Scientist: A phenylalanine sits in the middle of this site, on a helical surface edged with acidic residues. The target is an ECF-subfamily RNA polymerase sigma-70 factor from Actinomycetes, and the design is a 66-residue helical minibinder.

The target sequence is: MEESEAWQQALRGDGEAFGHVFDQHSDRVYRHACRLVDSRSDAEDVTAAAFLELWRLRRRVRLVNGSVLPWLLVTASNVARNQRRATRRYRALLDRLPRSPESIQPDDGISEDLLEGLRSLSTPDLHLLCLVVLEGYQVAEAAELLGLSATAARSRLHRARARVREVAHATQVAIEEGS

The starting binder is: SEDKRLRILLRMYERAIEEKVKSDNDDSDEELVAVLELFAKFTNKDNAEEVIKTLIRISREVKKER

Folding the sequences together gives this model.
Amino acid sequence: MEESEAWQQALRGDGEAFGHVFDQHSDRVYRHACRLVDSRSDAEDVTAAAFLELWRLRRRVRLVNGSVLPWLLVTASNVARNQRRATRRYRALLDRLPRSPESIQPDDGISEDLLEGLRSLSTPDLHLLCLVVLEGYQVAEAAELLGLSATAARSRLHRARARVREVAHATQVAIEEGS
Amino acid sequence: SEDKRLRILLRMYERAIEEKVKSDNDDSDEELVAVLELFAKFTNKDNAEEVIKTLIRISREVKKER
Repeated sequence: MEESEAWQQALRGDGEAFGHVFDQHSDRVYRHACRLVDSRSDAEDVTAAAFLELWRLRRRVRLVNGSVLPWLLVTASNVARNQRRATRRYRALLDRLPRSPESIQPDDGISEDLLEGLRSLSTPDLHLLCLVVLEGYQVAEAAELLGLSATAARSRLHRARARVREVAHATQVAIEEGS
Repeated sequence: SEDKRLRILLRMYERAIEEKVKSDNDDSDEELVAVLELFAKFTNKDNAEEVIKTLIRISREVKKER
């Protein structure tokens, strides 16, 4: 089933169609959340929150190239930022579920220096860098989703890249001096 | 993996039941039904009883905090 067709059925309240959307995108949204939080538990929670927001706001969601994935990635970023500030009162309940104790590792060769740079960005700049650089969307596509002009998006992206490079360089210098 | 997806679904259920306890309306009912339909998609004969027991336990725990 084409994604845009499944999404139209989900808009009419079809839970099986929403299940296809979840099945198609949950792994990538989870990997994205892992870049932004410190634990698998938090990444799972961020992913869950993003899909519930998708359901709740489904009639207002913009598709990019027939997909809800860019919207989900932006939403997961917002949730992750908010979740880092709040204490989770339900962690004891969820810890009773079986899981493999594995640390989160960067995907796609993203270094710890780069991850720290990503965490240093403002929310709008993080959205742009994640959509364009990490996920490969065109600047115009990201700009449309985020409500920015293409010019503003290019300017913000330029600054975001420079910021990440600066943080990564500073981190590398500190490691070398500490050896 | 299937364990990761199940954990995500259980967190979705927890959030949906929290919303229903907080705001008992048609929107929270629709959300809960949608989440339960996801469980139907990912539940099979081998795990159905354990999934249902876990959902009941989560619902009970959320309601105790209210």

How does the binder sit on the target?

Colleague: Its first helix lies across that phenylalanine, the target's Phe22, and over target Ala48 and Leu52. Its second helix covers target Phe18, Gly19 and Trp55. All the structures and binding outcomes here are computational estimates, with no measurement behind them.

Scientist: What does R5F+A16G do in the binder's first helix?

Colleague: It is predicted to be strongly deleterious, so the starting design remains the running best. Binder Arg5 rests on target Phe22 and forms salt bridges with target Asp23 and Asp27, while binder Ala16 only grazes target Leu52. The variant cannot be placed reliably. Phenylalanine cannot form those bridges and glycine tends to loosen a helix, so either mutation could be responsible.

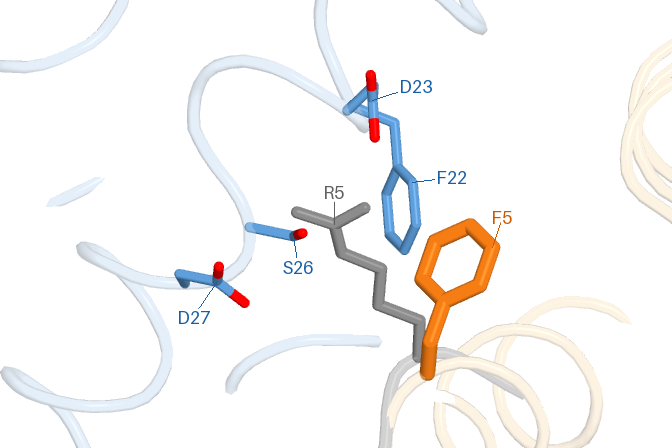
R5F overlaid on the earlier design's pose, with the old side chain gray, the new one orange, and target Phe22, Asp23, Ser26 and Asp27 blue. In every panel, a dashed line is a polar contact in that particular model; the text counts only contacts that most of the models share.

Scientist: What about R15M, farther along that helix?

Colleague: Predicted affinity is higher, and this becomes the running best. Binder Arg15 pairs with target Asp45 and touches target Ala49 and Leu52. Methionine gives up the salt bridge, keeps the nonpolar contacts and adds target Ala48. Meanwhile binder Arg11 leaves target Ser41 and Glu44 to pair with Asp45. An uncharged side chain probably suits this alanine and leucine patch better, especially with a neighbour taking over the bridge.

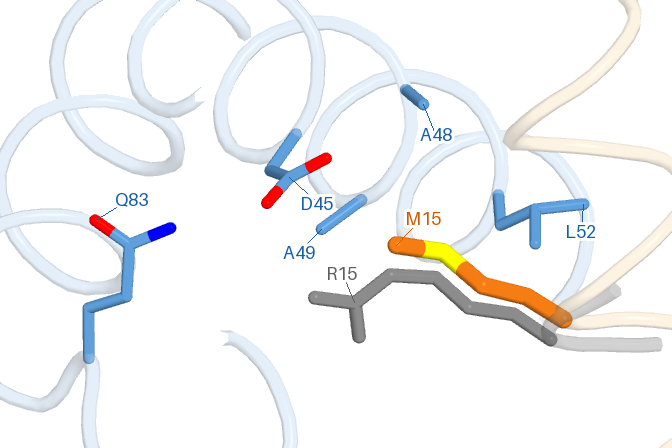
R15M beside target Asp45, Ala48, Ala49 and Leu52.

Scientist: How does E30V+K41R fare in the second helix?

Colleague: That variant is less likely to bind, by the model, and is dropped. Valine at binder position 30 still touches target Trp55 but loses the glutamate's salt bridge to target Arg58. Binder Arg41 keeps the lysine's contacts with target Gly19 and His20 and gains a bridge to target Asp23. The lost bridge may outweigh the new one, though neither mutation is seen alone.

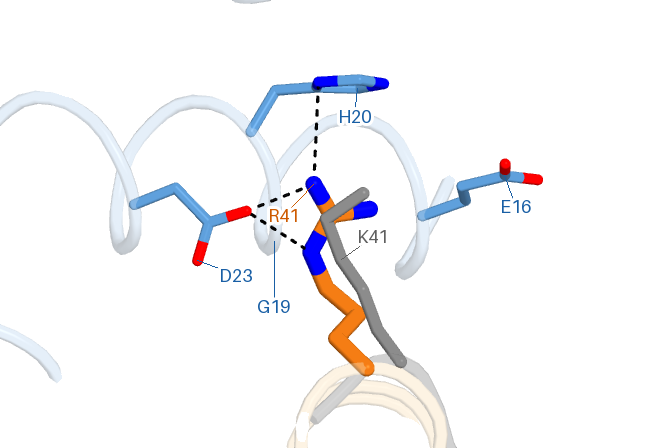
K41R with target Glu16, Gly19, His20 and Asp23.

Scientist: And M12R, in the first helix?

Colleague: Predicted affinity is far lower, so methionine stays. Binder Met12 nestles among target Phe22, Ala48, Phe51 and Leu52, and with arginine no dependable binding arrangement emerges. The likely reason is the cost of burying a charge in a hydrophobic hollow.

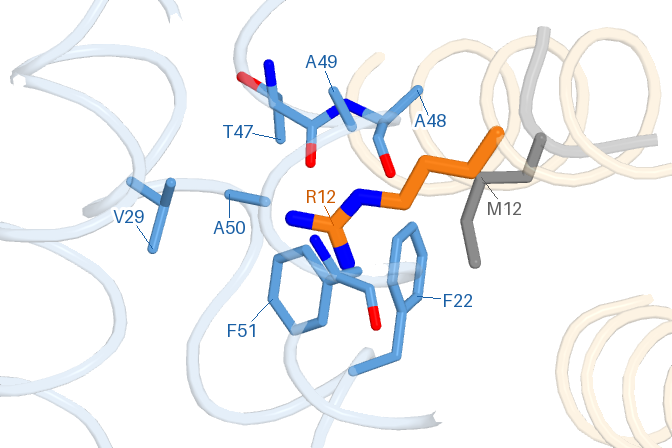
M12R overlaid on the earlier design's pose, near target Phe22, Thr47, Ala48 and Phe51.

Scientist: What happens with R5K?

Colleague: It is predicted to be beneficial and joins R15M in the running best. Like the arginine, binder Lys5 lies against target Phe22 and pairs with target Asp23. It loses the bridge to target Asp27 but adds a hydrogen bond to the Asp23 backbone, while binder Lys41 loses its hydrogen bond to target His20. The smaller charged group may simply fit better beside Asp23.

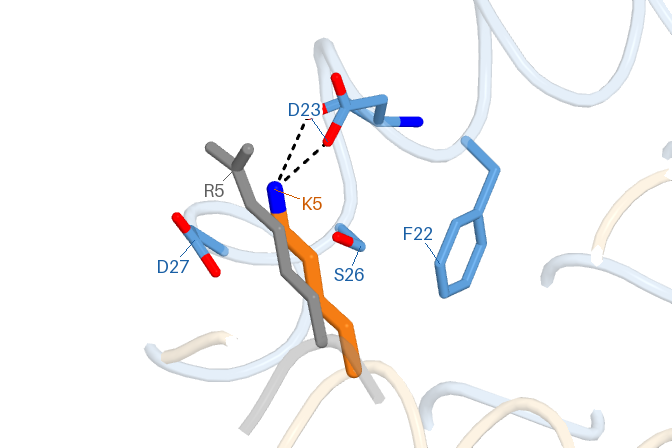
R5K next to target Phe22, Asp23, Ser26 and Asp27.

Scientist: What does K64R do in the third helix?

Colleague: It is predicted to be neutral and is not kept. Neither side chain makes lasting contact with the target, and the charge is the same.

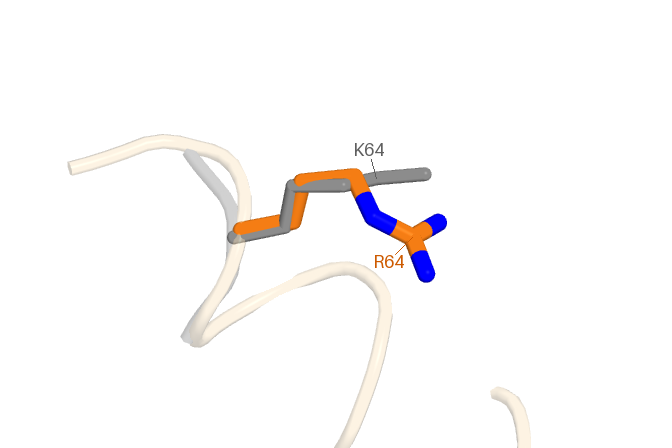
K64R, with no target residue near enough to draw.

Scientist: How about E30D+E31Y in the second helix?

Colleague: By the model, this variant is much less likely to bind, and both glutamates stay. Binder Glu30 pairs with target Arg58, and binder Glu31 pairs with target Arg56 while lying along target Leu52 and Trp55. The replacements touch only Trp55. Losing both bridges and some packing plausibly explains the drop, but I cannot divide it between the mutations.

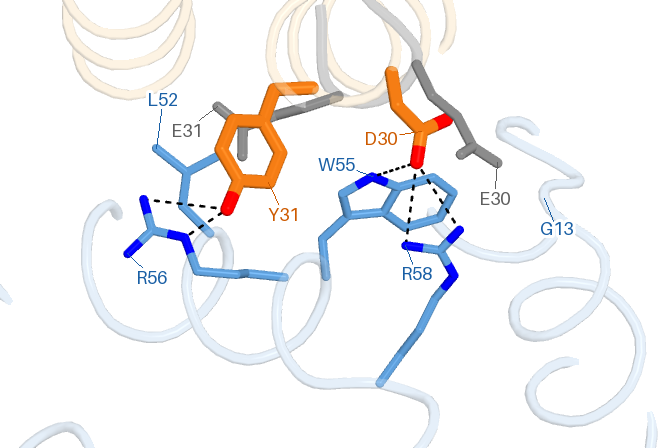
E30D+E31Y near target Leu52, Trp55, Arg56 and Arg58.

Scientist: And E31D on its own?

Colleague: Predicted affinity is lower, so the running best stands. Binder Asp31 still pairs with target Arg56 but no longer reaches target Leu52 or Trp55, and binder Met12 and Met15 also lose touch with Leu52. This suggests that glutamate's extra methylene matters, and that charge alone is not enough.

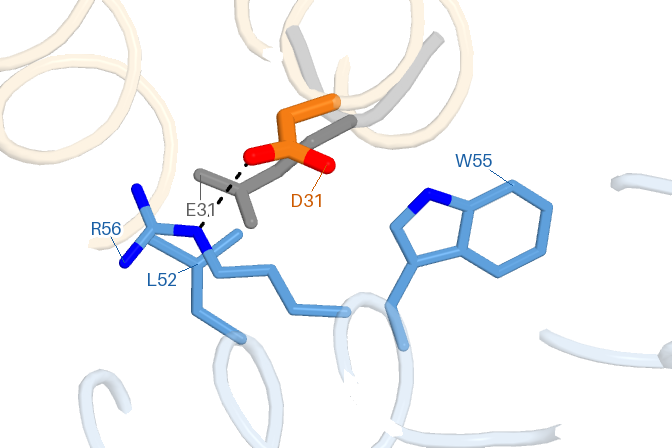
E31D beside target Leu52, Trp55 and Arg56.

Scientist: What comes of L38M+E65R, in the second and third helices?

Colleague: The pair is predicted to be strongly beneficial, and both enter the running best. Binder Met38 covers target Phe18, Gly19 and Phe22, as the leucine does, and binder position 65 has no stable contact just before or after the change. Binder Ala40 now meets target Glu16, and binder Lys41 trades contact with target Gly19 for a bridge to target Asp23. Binder Glu37 loses a hydrogen bond to the Glu16 backbone. Flexible methionine may let the helix settle differently, but the contacts do not explain so large a gain or show which mutation supplies it.

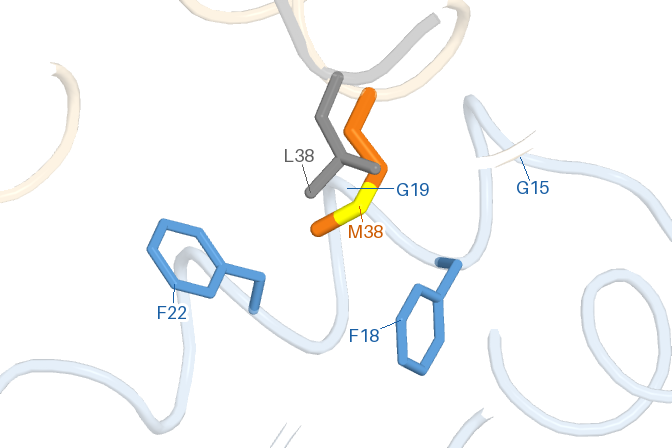
L38M against target Gly15, Phe18, Gly19 and Phe22.

Scientist: What does L9F do in the first helix?

Colleague: It is predicted to be deleterious, and leucine stays. Binder Leu9 touches target Phe22, whereas the new ring finds no consistent partner. Binder Lys41 and Phe42 also lose interactions with target Asp23. The ring may be too bulky to tuck in, disturbing its neighbours instead.

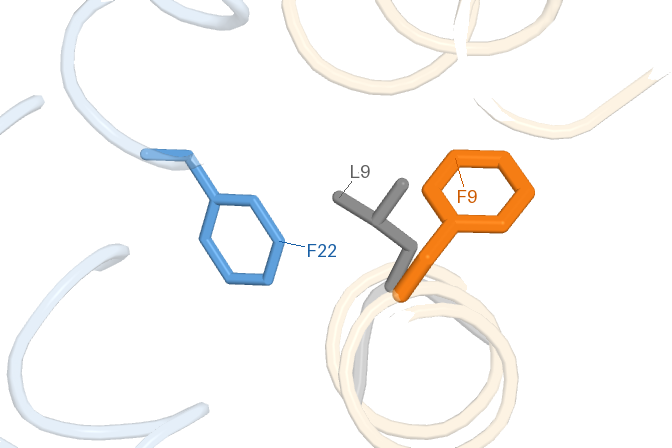
L9F near target Phe22.

Scientist: And K5R+L9I?

Colleague: Predicted affinity falls sharply, so neither is kept. Binder Arg5 regains the bridge to target Asp27 and loses the backbone hydrogen bond to target Asp23, while binder Ile9 still touches target Phe22. The earlier preference for lysine suggests that reverting accounts for some of the loss. Isoleucine's branching near the backbone may add to it, but that is not isolated.

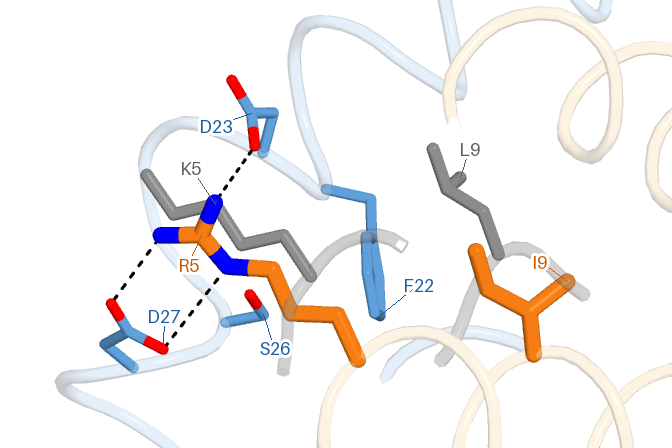
K5R+L9I with target Phe22, Asp23, Ser26 and Asp27.

Scientist: How does A34V+R57E come out?

Colleague: It is predicted to be neutral, leaving the running best unchanged. In the second helix, binder Ala34 touches target Trp55, and valine extends to target Gly15 and Phe18 as well. Binder position 57, in the third helix, has no persistent target contact with either side chain here.

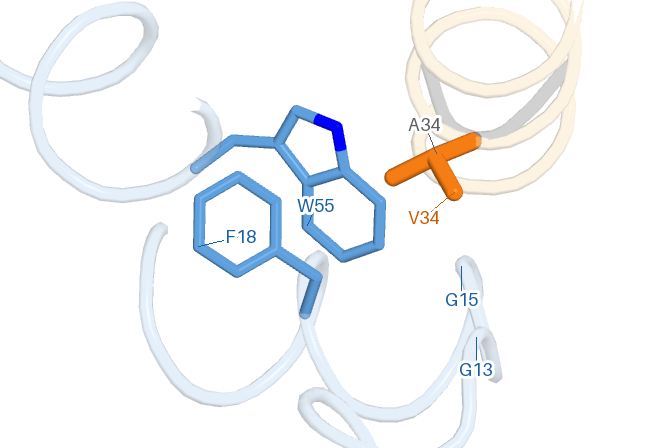
A34V among target Gly13, Gly15, Phe18 and Trp55.

Scientist: What about K4R, near the start of the first helix?

Colleague: Predicted affinity is about the same, and lysine stays. Both side chains pair with target Asp27 and lean on target Tyr30. Arginine also reaches target Glu44, but either positive residue seems to serve.

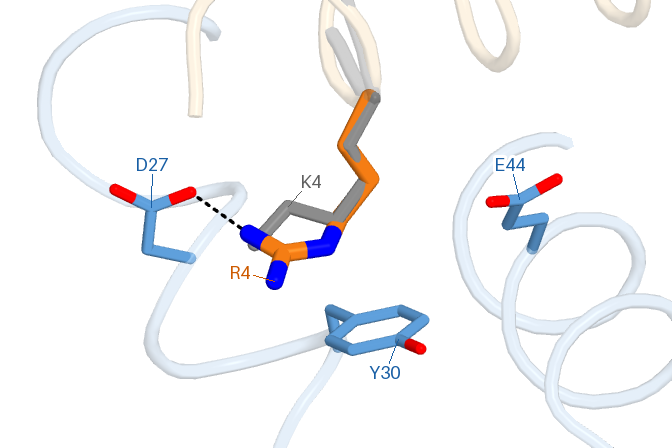
K4R beside target Asp27, Tyr30 and Glu44.

Scientist: What happens with M38Q?

Colleague: It is predicted to be strongly deleterious, so methionine is retained. Binder Gln38 stays against target Phe18 and Gly19 but loses target Phe22, and binder Ala40 parts from target Glu16. Glutamine is close to methionine in size, which points to its polar amide as a poor match for this aromatic surface.

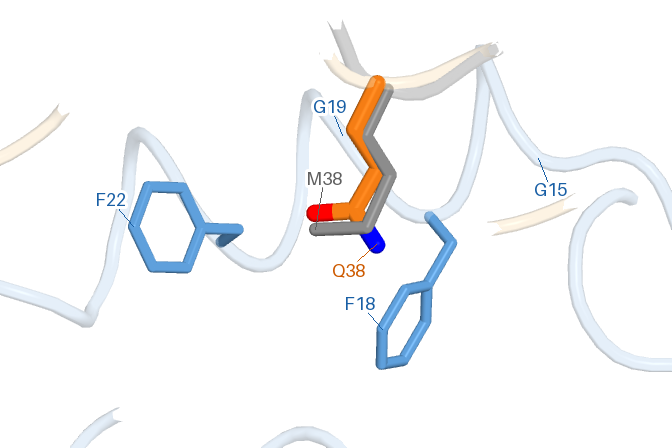
M38Q with target Gly15, Phe18, Gly19 and Phe22.

Scientist: And A34V by itself?

Colleague: By the model it is about as likely to bind, and it is not adopted. Valine again adds target Gly15 and Phe18 to the contact with target Trp55. Touching more of the target does not necessarily raise predicted affinity.

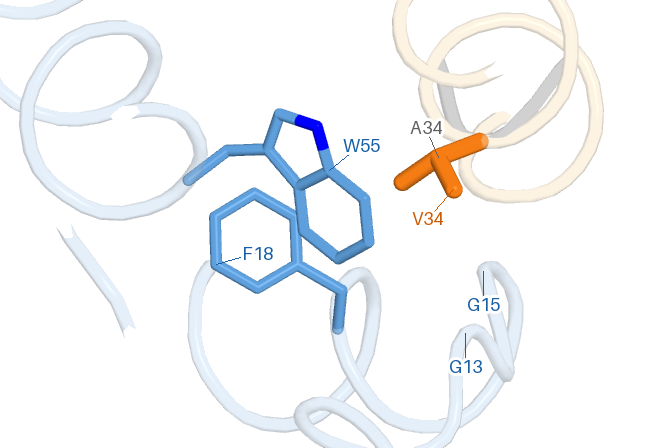
A34V near target Gly13, Gly15, Phe18 and Trp55.

Scientist: And R57E by itself?

Colleague: That is also predicted to be neutral and is left out. This time binder Glu57 touches target Leu93 and pairs with target Arg96. Binder Arg7 gains contacts with target Leu97 and Pro98 but approaches the like charge of target Arg99. These effects may cancel, or this edge may contribute little.

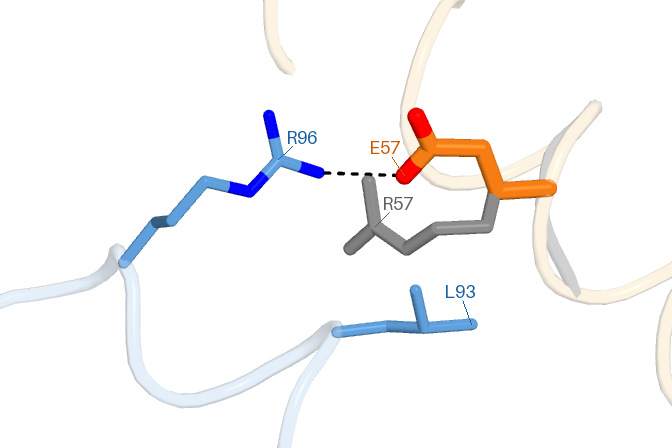
R57E beside target Leu93 and Arg96, with the old binder overlaid on the new pose.

Scientist: What does E2F do?

Colleague: Predicted affinity is essentially unchanged, so glutamate stays. At this tip of the binder's first helix, neither side chain settles against the target.

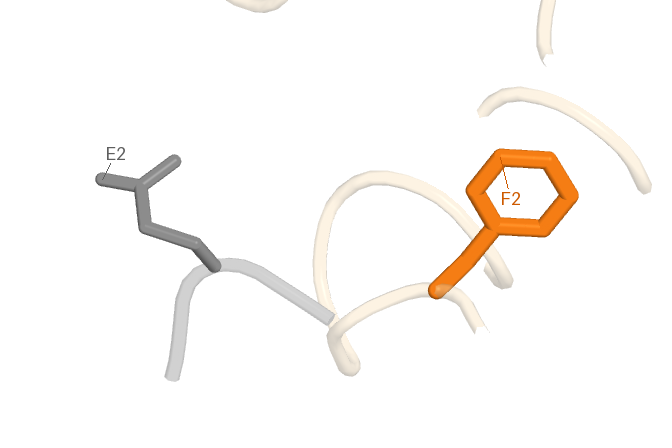
E2F, with the old binder overlaid on the new pose and no target residue near enough to draw.

Scientist: How about M12A?

Colleague: The variant is less likely to bind, by the model, and is set aside. Binder Ala12 keeps target Leu52 but cannot reach target Phe22, Ala48 or Phe51. It probably leaves the hollow underfilled, a milder penalty than putting arginine there.

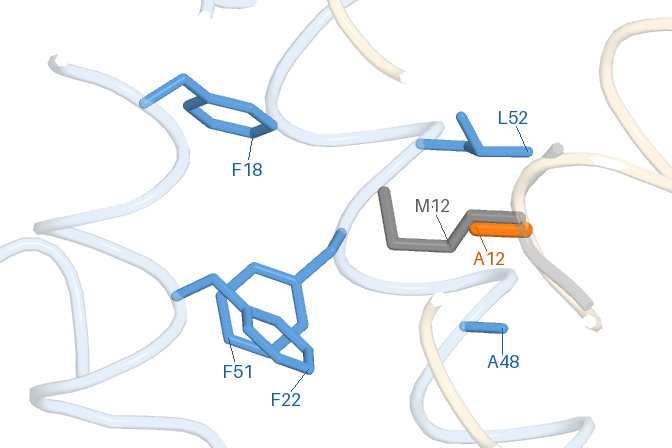
M12A among target Phe18, Phe22, Ala48, Phe51 and Leu52.

Scientist: Which design is best overall?

Colleague: The one carrying R5K+R15M+L38M+E65R, whose predicted affinity is far higher than the starting design's.

Its sequence is: SEDKKLRILLRMYEMAIEEKVKSDNDDSDEELVAVLEMFAKFTNKDNAEEVIKTLIRISREVKKRR

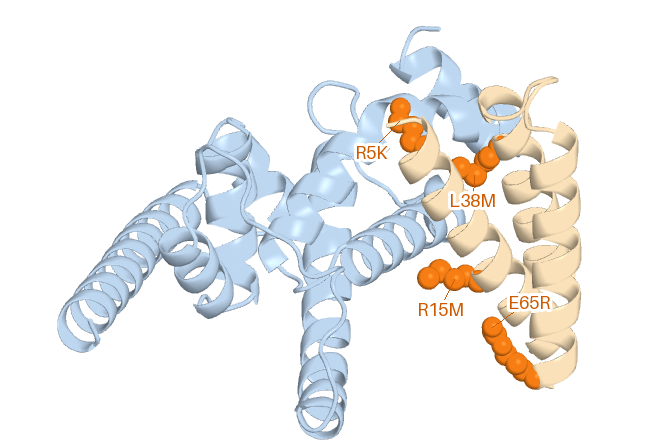
The whole final complex, with the target pale blue, the binder pale orange and the side chains that differ from the start as orange spheres.

Scientist: So what does this target want from a binder?

Colleague: The predictions favor flexible, nonpolar side chains over the target's Phe18, Phe22, Ala48 and Leu52. On the binder, that means methionine at 12 and 15, leucine at 9, and a hydrophobic residue at 38, where methionine's gain is seen only together with E65R. Around that core they favor matched charges of suitable length: binder Lys5 for target Asp23, lysine or arginine at binder position 4 for target Asp27, binder Glu31 for target Arg56, and probably binder Glu30 for target Arg58.

They argue against arginine or alanine at binder position 12, a polar amide at 38, an aromatic ring at 9 and a shorter acid at 31. The mutations at binder positions 2, 34, 57 and 64 make little predicted difference.